Fitting a nanobody to a bleomycin resistance protein

The target is a bleomycin resistance protein from Sulfitobacter. The site is a stretch of beta sheet and its neighbouring loops, with aromatic, aliphatic and charged side chains. The binder is a 125-residue nanobody.

Target sequence: MTANLPSRDFQRTCDFYALLGFNVIYRDTSWLILARGTLELEFFHHPDLKPEDSWFSACIRVDDLDGLRAKWAALNLPDDPMGRPRSLTMIDDGGPIRFFALIDRDGSLLRCMGNEGT

Starting nanobody: QVQLQESGGGLVQAGGSLRLSCAASGRIYYLNTIGWFRQAPGKEREFVAAIGMLRDKTKYVDSVKGRFTISRDNSKNTVYLEMNSLKPEDTAVYYCGAAYEIPDDVVTARQYDYWGQGTQVTVSS

Backbone model:
């Protein structure tokens, strides 16, 4: 199953993810694909979505997890009312895996994890 | 590999209360959602409630709203279902399910990757 995320408004999605370094590589009335290097995110149009009712999520794997977190934390991103812990908090409670999460403007959770061995 | 263990079921009179627990172990840091489902004899497994493990959100089936409360204790890696004002129609085996990702619908059992063995709740009239 391909992970597709909802977007109430593709332009708002483009604007938010542009802050994170994503660029548009495909867009029509029904589909949007954004990319940042090797990372790709796909979106479908969902104008009636209520972000507080969304359970959508995706996992992003990166080589330099700490570097990515630091770049995004240096931005003045909009506040995230739903994240627990708050967006960009590194979660490392003694397990084998470290990650942070980010919640986008449509309520979708991005789980950001290092590649195996990082 | 996630293991789930339900507990707290039992026999209770109508109007009574029970608290179910779903203890999670293993690679639990990947979990996005834990949900409770129930299955009465001769019926399909039905959604009861779900809680986000990385988001501040819950969802309930309409028939339990106001009576059941789902909560979590991250220090114990446990999700609870507090059931109040129980009715005979709440009688079922209650299962907890856990999901790494929920692409579109938290109420659909097929979306959940891991399941416990279930705990029986019986509500006498």
């Amino acid at each position: 199953m391909t992970a597709n995320l909802p977007s109430r408004d593709f332009q708002r999605t483009c604007d938010f993810y542009a802050l994170l370094g994503f660029n548009v590589i495909y867009r029509d009335t029904s589909w949007l694909i954004l990319a940042r290097g090797t990372l790709e995110l796909e979106f479908f149009h969902h104008p009636d979505l209520k972000p507080e009712d969304s359970w959508f999520s995706a996992c992003i794997r990166v080589d330099d997890l700490d570097g990515l977190r630091a770049k995004w934390a240096a931005l003045n991103l909009p506040d995230d009312p739903m994240g627990r812990p708050r967006s960009l908090t590194m979660i490392d409670d003694g397990g084998p895996i470290r990650f942070f999460a980010l919640i986008d403007r449509d309520g979708s959770l991005l789980r950001c994890m290092g590649n195996e061995g990082t | 590999q996630v293991q789930l263990q339900e507990s707290g079921g039992g026999l209770v009179q109508a109007g009574g209360s029970l608290r179910l627990s779903c203890a999670a172990s293993g690679r639990i840091y990947y979990l996005n959602t834990i949900g409770w489902f129930r299955q009465a004899p001769g019926k399909e497994r039905e959604f009861v409630a779900a809680i986000g493990m990385l988001r501040d959100k819950t969802k309930y089936v309409d028939s339990v709203k106001g009576r059941f409360t789902i909560s979590r204790d991250n220090s114990k890696n446990t999700v609870y279902l507090e059931m109040n004002s129980l009715k005979p129609e709440d009688t079922a085996v209650y299962y907890c399910g856990a999901a790494y990702e929920i692409p579109d619908d938290v109420v659909t059992a097929r979306q959940y990757d891991y399941w416990g063995q279930g705990t029986q709740v019986t509500v006498s009239s």

Residues are numbered sequentially along each chain, not by an antibody scheme. All structures are modelled, and each mutation's effect is inferred from a computed assessment of the interface, not measured. Every variant is compared with the baseline, the best design up to that point.

The first variant is Y100W/D104L, in CDR3. The binder's Tyr100 rests against the target's Arg111 and hydrogen bonds to it through its backbone, while Asp104 grazes the target's Met1 and Phe56. Predicted binding is unchanged. Tryptophan repeats tyrosine's contacts and leucine only brushes Phe56, so neither seems to add much.

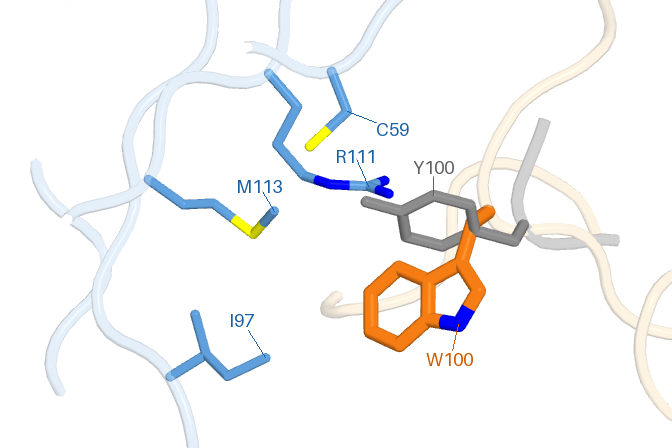
Y100W beside the target's Arg111, with the old side chain gray, the new one orange and target residues blue. Here and below, any dashes link polar atoms that lie close in one sampled model; some don't hold up in repeat predictions, and the text doesn't count them.

Y30M alters a CDR1 tyrosine that lies against the target's Ile97 and makes a backbone hydrogen bond to its Arg111. Predicted affinity is about the same. Methionine keeps that bond and leans on the target's Phe99 and Met113 instead, apparently an even trade of hydrophobic contacts.

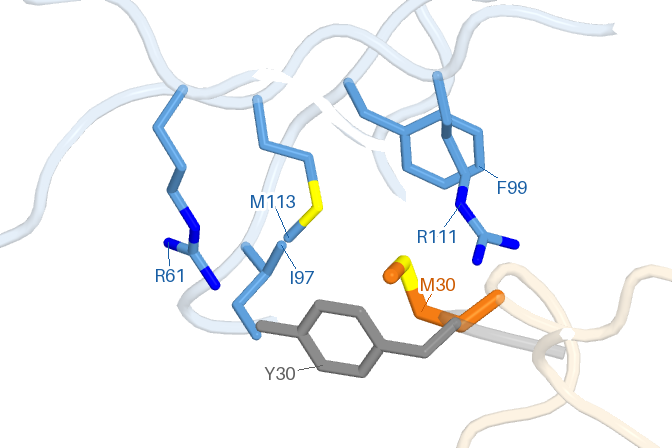
Y30M with the target's Ile97, Phe99, Arg111 and Met113.

In K57I/P103G, the binder gives up a lysine that touches the target's Trp55 and bonds to its Ser54 backbone, and a proline that touches its Met1. This is a better predicted binder and becomes the baseline. Ile57 stays on Trp55, Gly103 makes little contact, and the binder's Arg55 picks up the Ser54 bond. Isoleucine may suit the tryptophan ring, or glycine may free CDR3; the pair does not tell us which.

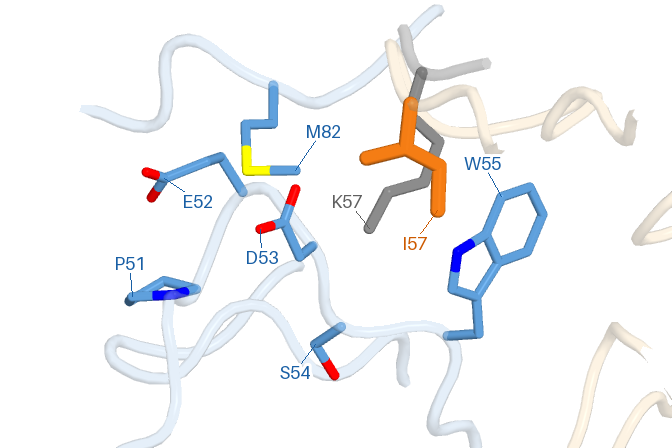
K57I near the target's Ser54 and Trp55.

Next comes Y29N/Y30W/Y100K/G103L. In this baseline, Tyr29 touches the target's Asp93 and Gly95, and Tyr30 covers its Ile97, Phe99 and Met113. The backbones of Tyr30 and Tyr100 bond to the target's Arg111, and Gly103 skims its Trp55 and Phe56. Predicted binding holds steady. Asn29 bonds to the target's Asp92 backbone and Trp30 still covers Phe99 and Met113. Both Arg111 bonds survive, probably because they need no particular side chain.

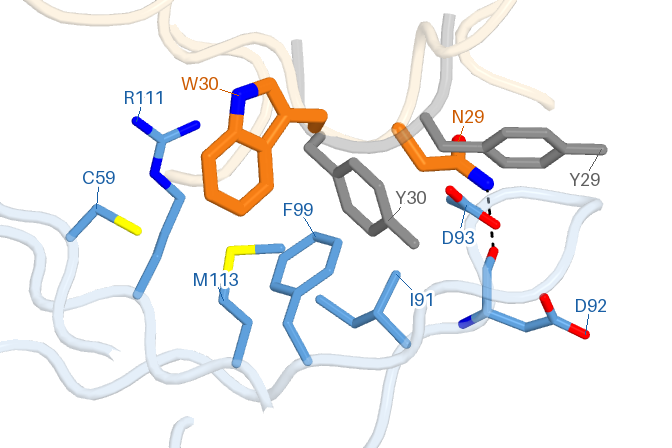
Y30W and Y29N with the target's Asp92, Asp93, Phe99 and Met113.

R55H replaces a CDR2 arginine that bonds to the backbone of the target's Ser54, Trp55, Phe56 and Gly107 and lies against its Trp55, Ile103 and Leu109. The variant is predicted to bind far worse, and the model finds no reliable placement for it. Histidine is shorter and mostly uncharged, so it probably cannot satisfy the same backbone oxygens.

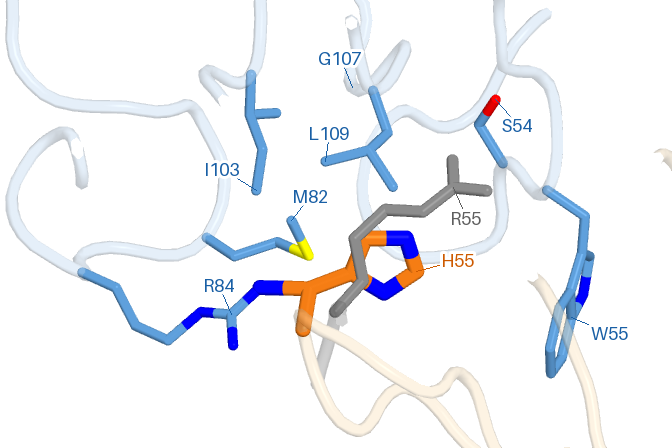
R55H among the target's Ser54, Trp55, Ile103, Gly107 and Leu109.

V106I enlarges a CDR3 valine that sits on the target's Trp55. Predicted affinity stays level. Isoleucine touches the same ring, suggesting that extra bulk offers little here.

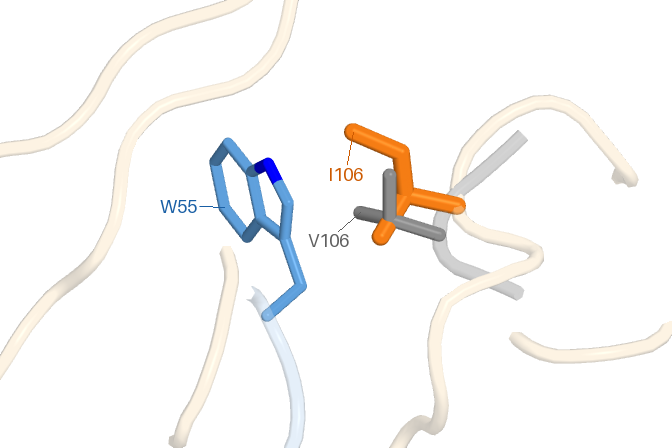
V106I next to the target's Trp55.

T33S/E101R changes a threonine on the target's Trp55 and a glutamate that hydrogen bonds to its Ser57 and forms a salt bridge with its Arg111. Predicted binding is essentially unchanged. Ser33 still touches Trp55, but Arg101 finds no stable partner, and the binder's Asn32 loses its own bond to Ser57. The contacts do not explain why these losses are tolerated.

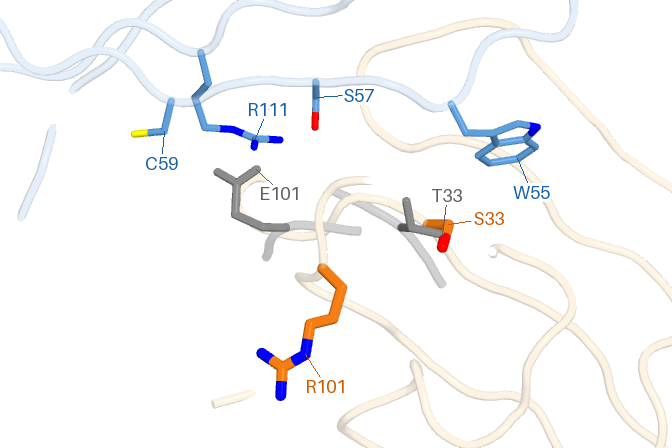
E101R and T33S with the target's Trp55, Ser57 and Arg111.

V106P returns to the binder's valine on the target's Trp55. Predicted affinity is higher, and the proline is carried forward. It touches the same tryptophan and adds no new partner. Since isoleucine made no difference, the gain may come from proline holding CDR3 in a suitable shape.

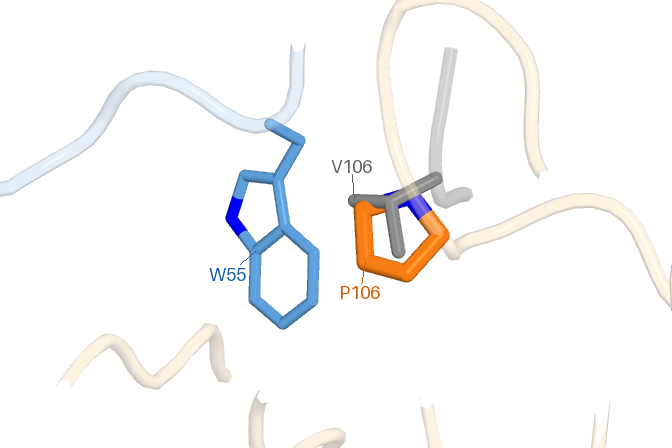
V106P next to the target's Trp55.

A50Y/I102V mutates two more binder residues that rest on the target's Trp55. The result is a much poorer predicted binder, with no dependable modelled complex. Tyrosine may crowd the tryptophan where alanine fitted, although the shorter valine could also contribute.

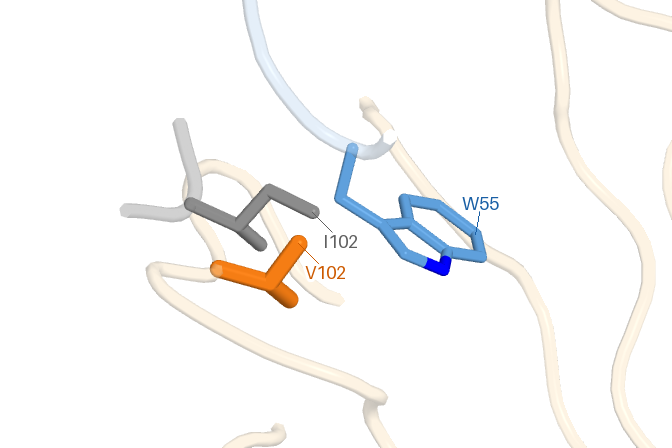
I102V beside the target's Trp55.

Y29R swaps a CDR1 tyrosine now lying against the target's Ile91 and Asp93. The variant is predicted to bind about as well as the baseline. Arginine touches the same two residues without forming a salt bridge, so its charge appears to go unused.

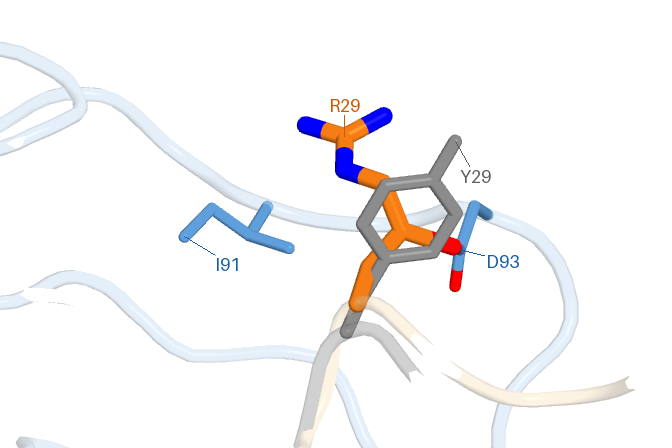
Y29R with the target's Ile91 and Asp93.

Y30P/I51Y/L54Y/I102M spans all three CDRs. Tyr30 covers the target's Ile97, Phe99 and Met113. Leu54 touches its Phe99, Leu109 and Arg111 and pairs backbones with its Arg84. Ile51 grazes the target's Trp55, and Ile102 rests on it. Predicted binding is improved, and all four mutations join the baseline.

Pro30 retains the Phe99 and Met113 contacts, while Tyr51 remains peripheral. Tyr54 gives up the Arg84 bond but reaches the target's Pro85 and Ile91 and hydrogen bonds to its Asp93. Met102 stays on Trp55 and adds backbone bonds to the target's Ser57. The contacts at 54 and 102 are plausible sources of the gain, but neither mutation is tested alone.

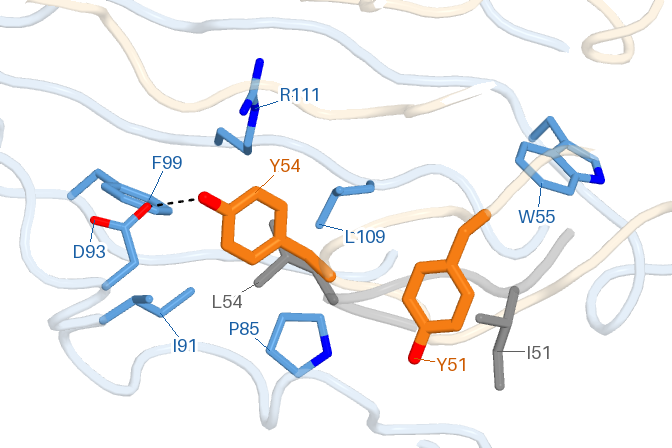
L54Y and I51Y with the target's Trp55, Ile91, Asp93, Phe99 and Leu109.

P30K/G52D puts charges in place of the proline on the target's Phe99 and Met113 and a glycine just within reach of its Trp55. Predicted affinity is much lower. Lys30 leaves Phe99 and approaches the target's Arg61, Asp52 presses on Trp55, and the binder's Tyr54 loses its bond to Asp93. Repulsion from Arg61 or a carboxylate crowded against the tryptophan could each be responsible.

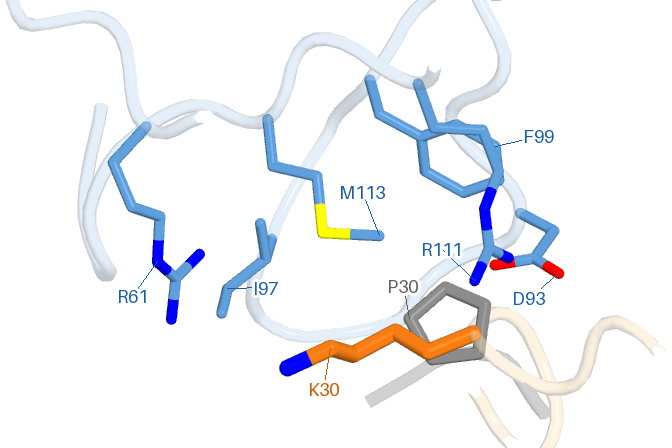
P30K near the target's Arg61, Phe99 and Met113.

R55K revisits the binder's Arg55, which now bonds to the backbone of the target's Pro51, Ser54 and Gly107 and touches its Leu109. This variant is predicted to bind better and becomes the baseline. Lysine keeps those bonds, lies against the target's Met82 and Ile103, and bonds through its backbone to the target's Arg84. The binder's Gly103 also pairs backbones with the target's Phe56. Unlike histidine, lysine preserves reach and charge, and its smaller tip may fit more neatly than arginine's.

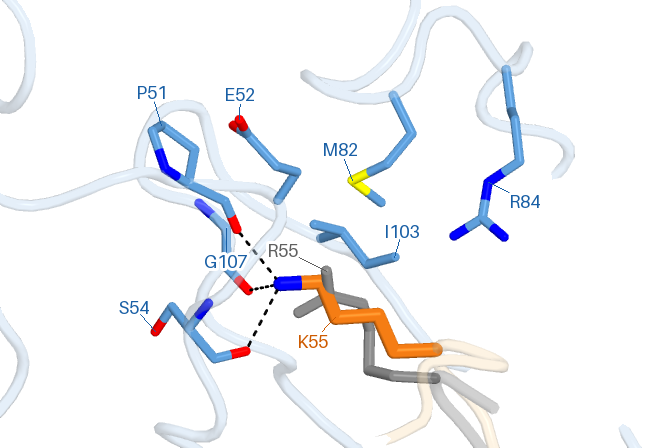
R55K among the target's Pro51, Ser54, Met82, Ile103 and Gly107.

R27H/I28S/K55Y/D104M replaces that lysine, an arginine salt-bridged to the target's Asp93, an isoleucine skimming its Pro96 and Ile97, and an aspartate on its Phe56. Predicted binding is greatly reduced. Ser28 and Met104 keep the old contacts, but His27 loses the salt bridge. Tyr55 bonds to the backbone of the target's Trp55 and Phe56 in place of lysine's partners. Given R55H, losing the charge at 55 is a likely cause, though it is not isolated here.

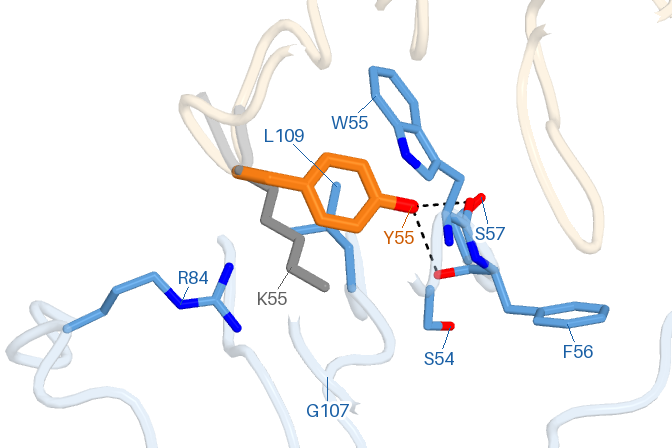
K55Y with the target's Trp55, Phe56, Gly107 and Leu109.

N32D changes a CDR1 asparagine that hydrogen bonds to the target's Ser57. It is a poorer predicted binder. Aspartate keeps the bond, but the binder's Lys55 loses contact with the target's Pro51, Met82 and Ile103. A second negative charge may be unwelcome near the binder's Glu101, which also bonds to Ser57 in the baseline.

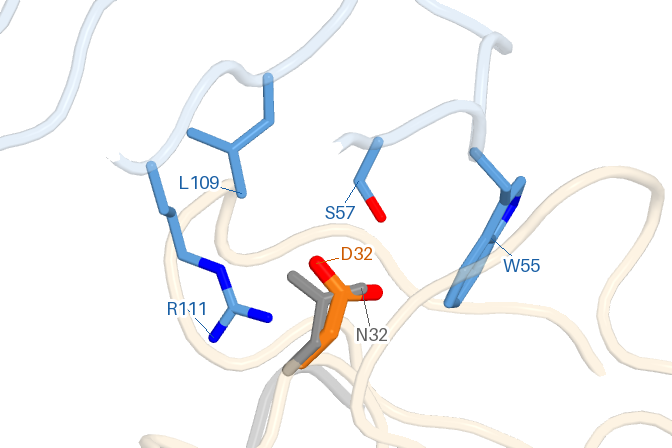
N32D near the target's Trp55, Ser57 and Arg111.

The best design is therefore Y30P/I51Y/L54Y/R55K/K57I/I102M/P103G/V106P. It has a confidently modelled interface and is predicted to bind far better than the starting nanobody.

Best design: QVQLQESGGGLVQAGGSLRLSCAASGRIYPLNTIGWFRQAPGKEREFVAAYGMYKDITKYVDSVKGRFTISRDNSKNTVYLEMNSLKPEDTAVYYCGAAYEMGDDPVTARQYDYWGQGTQVTVSS

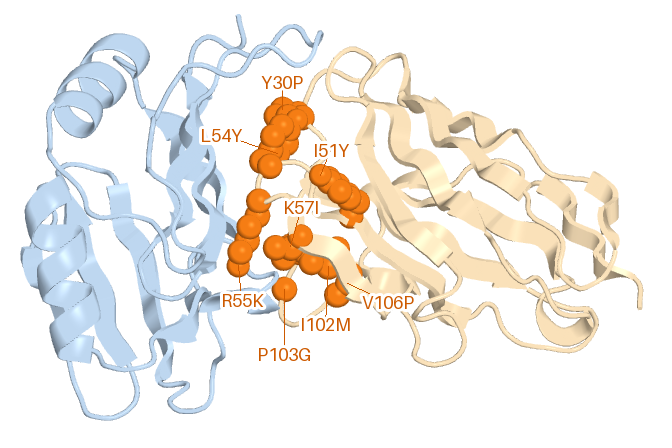
The final complex, with the target pale blue, the binder pale orange and side chains that differ from the start as orange spheres.

The predictions favor a long, positive side chain at binder position 55, reaching the backbone of the target's Pro51, Ser54 and Gly107. Lysine does best, and both variants with a ring there fare badly. The target's Trp55 is the other hub, surrounded by the binder's Thr33, Ala50, Ile57, Lys59, Met102 and Pro106, with proline preferred over valine or isoleucine at 106.

The target's hydrophobic patch around Phe99 accepts several nonpolar residues at binder position 30. The best design also covers it with Tyr54, which bonds to the target's Asp93. Binder positions 29 and 100 appear tolerant, and Glu101 seems less essential than its salt bridge suggests. The predictions favor keeping the binder's Asn32 neutral and, less certainly because these changes came in pairs, avoiding positive charge at 30, an acid at 52 and bulk at 50.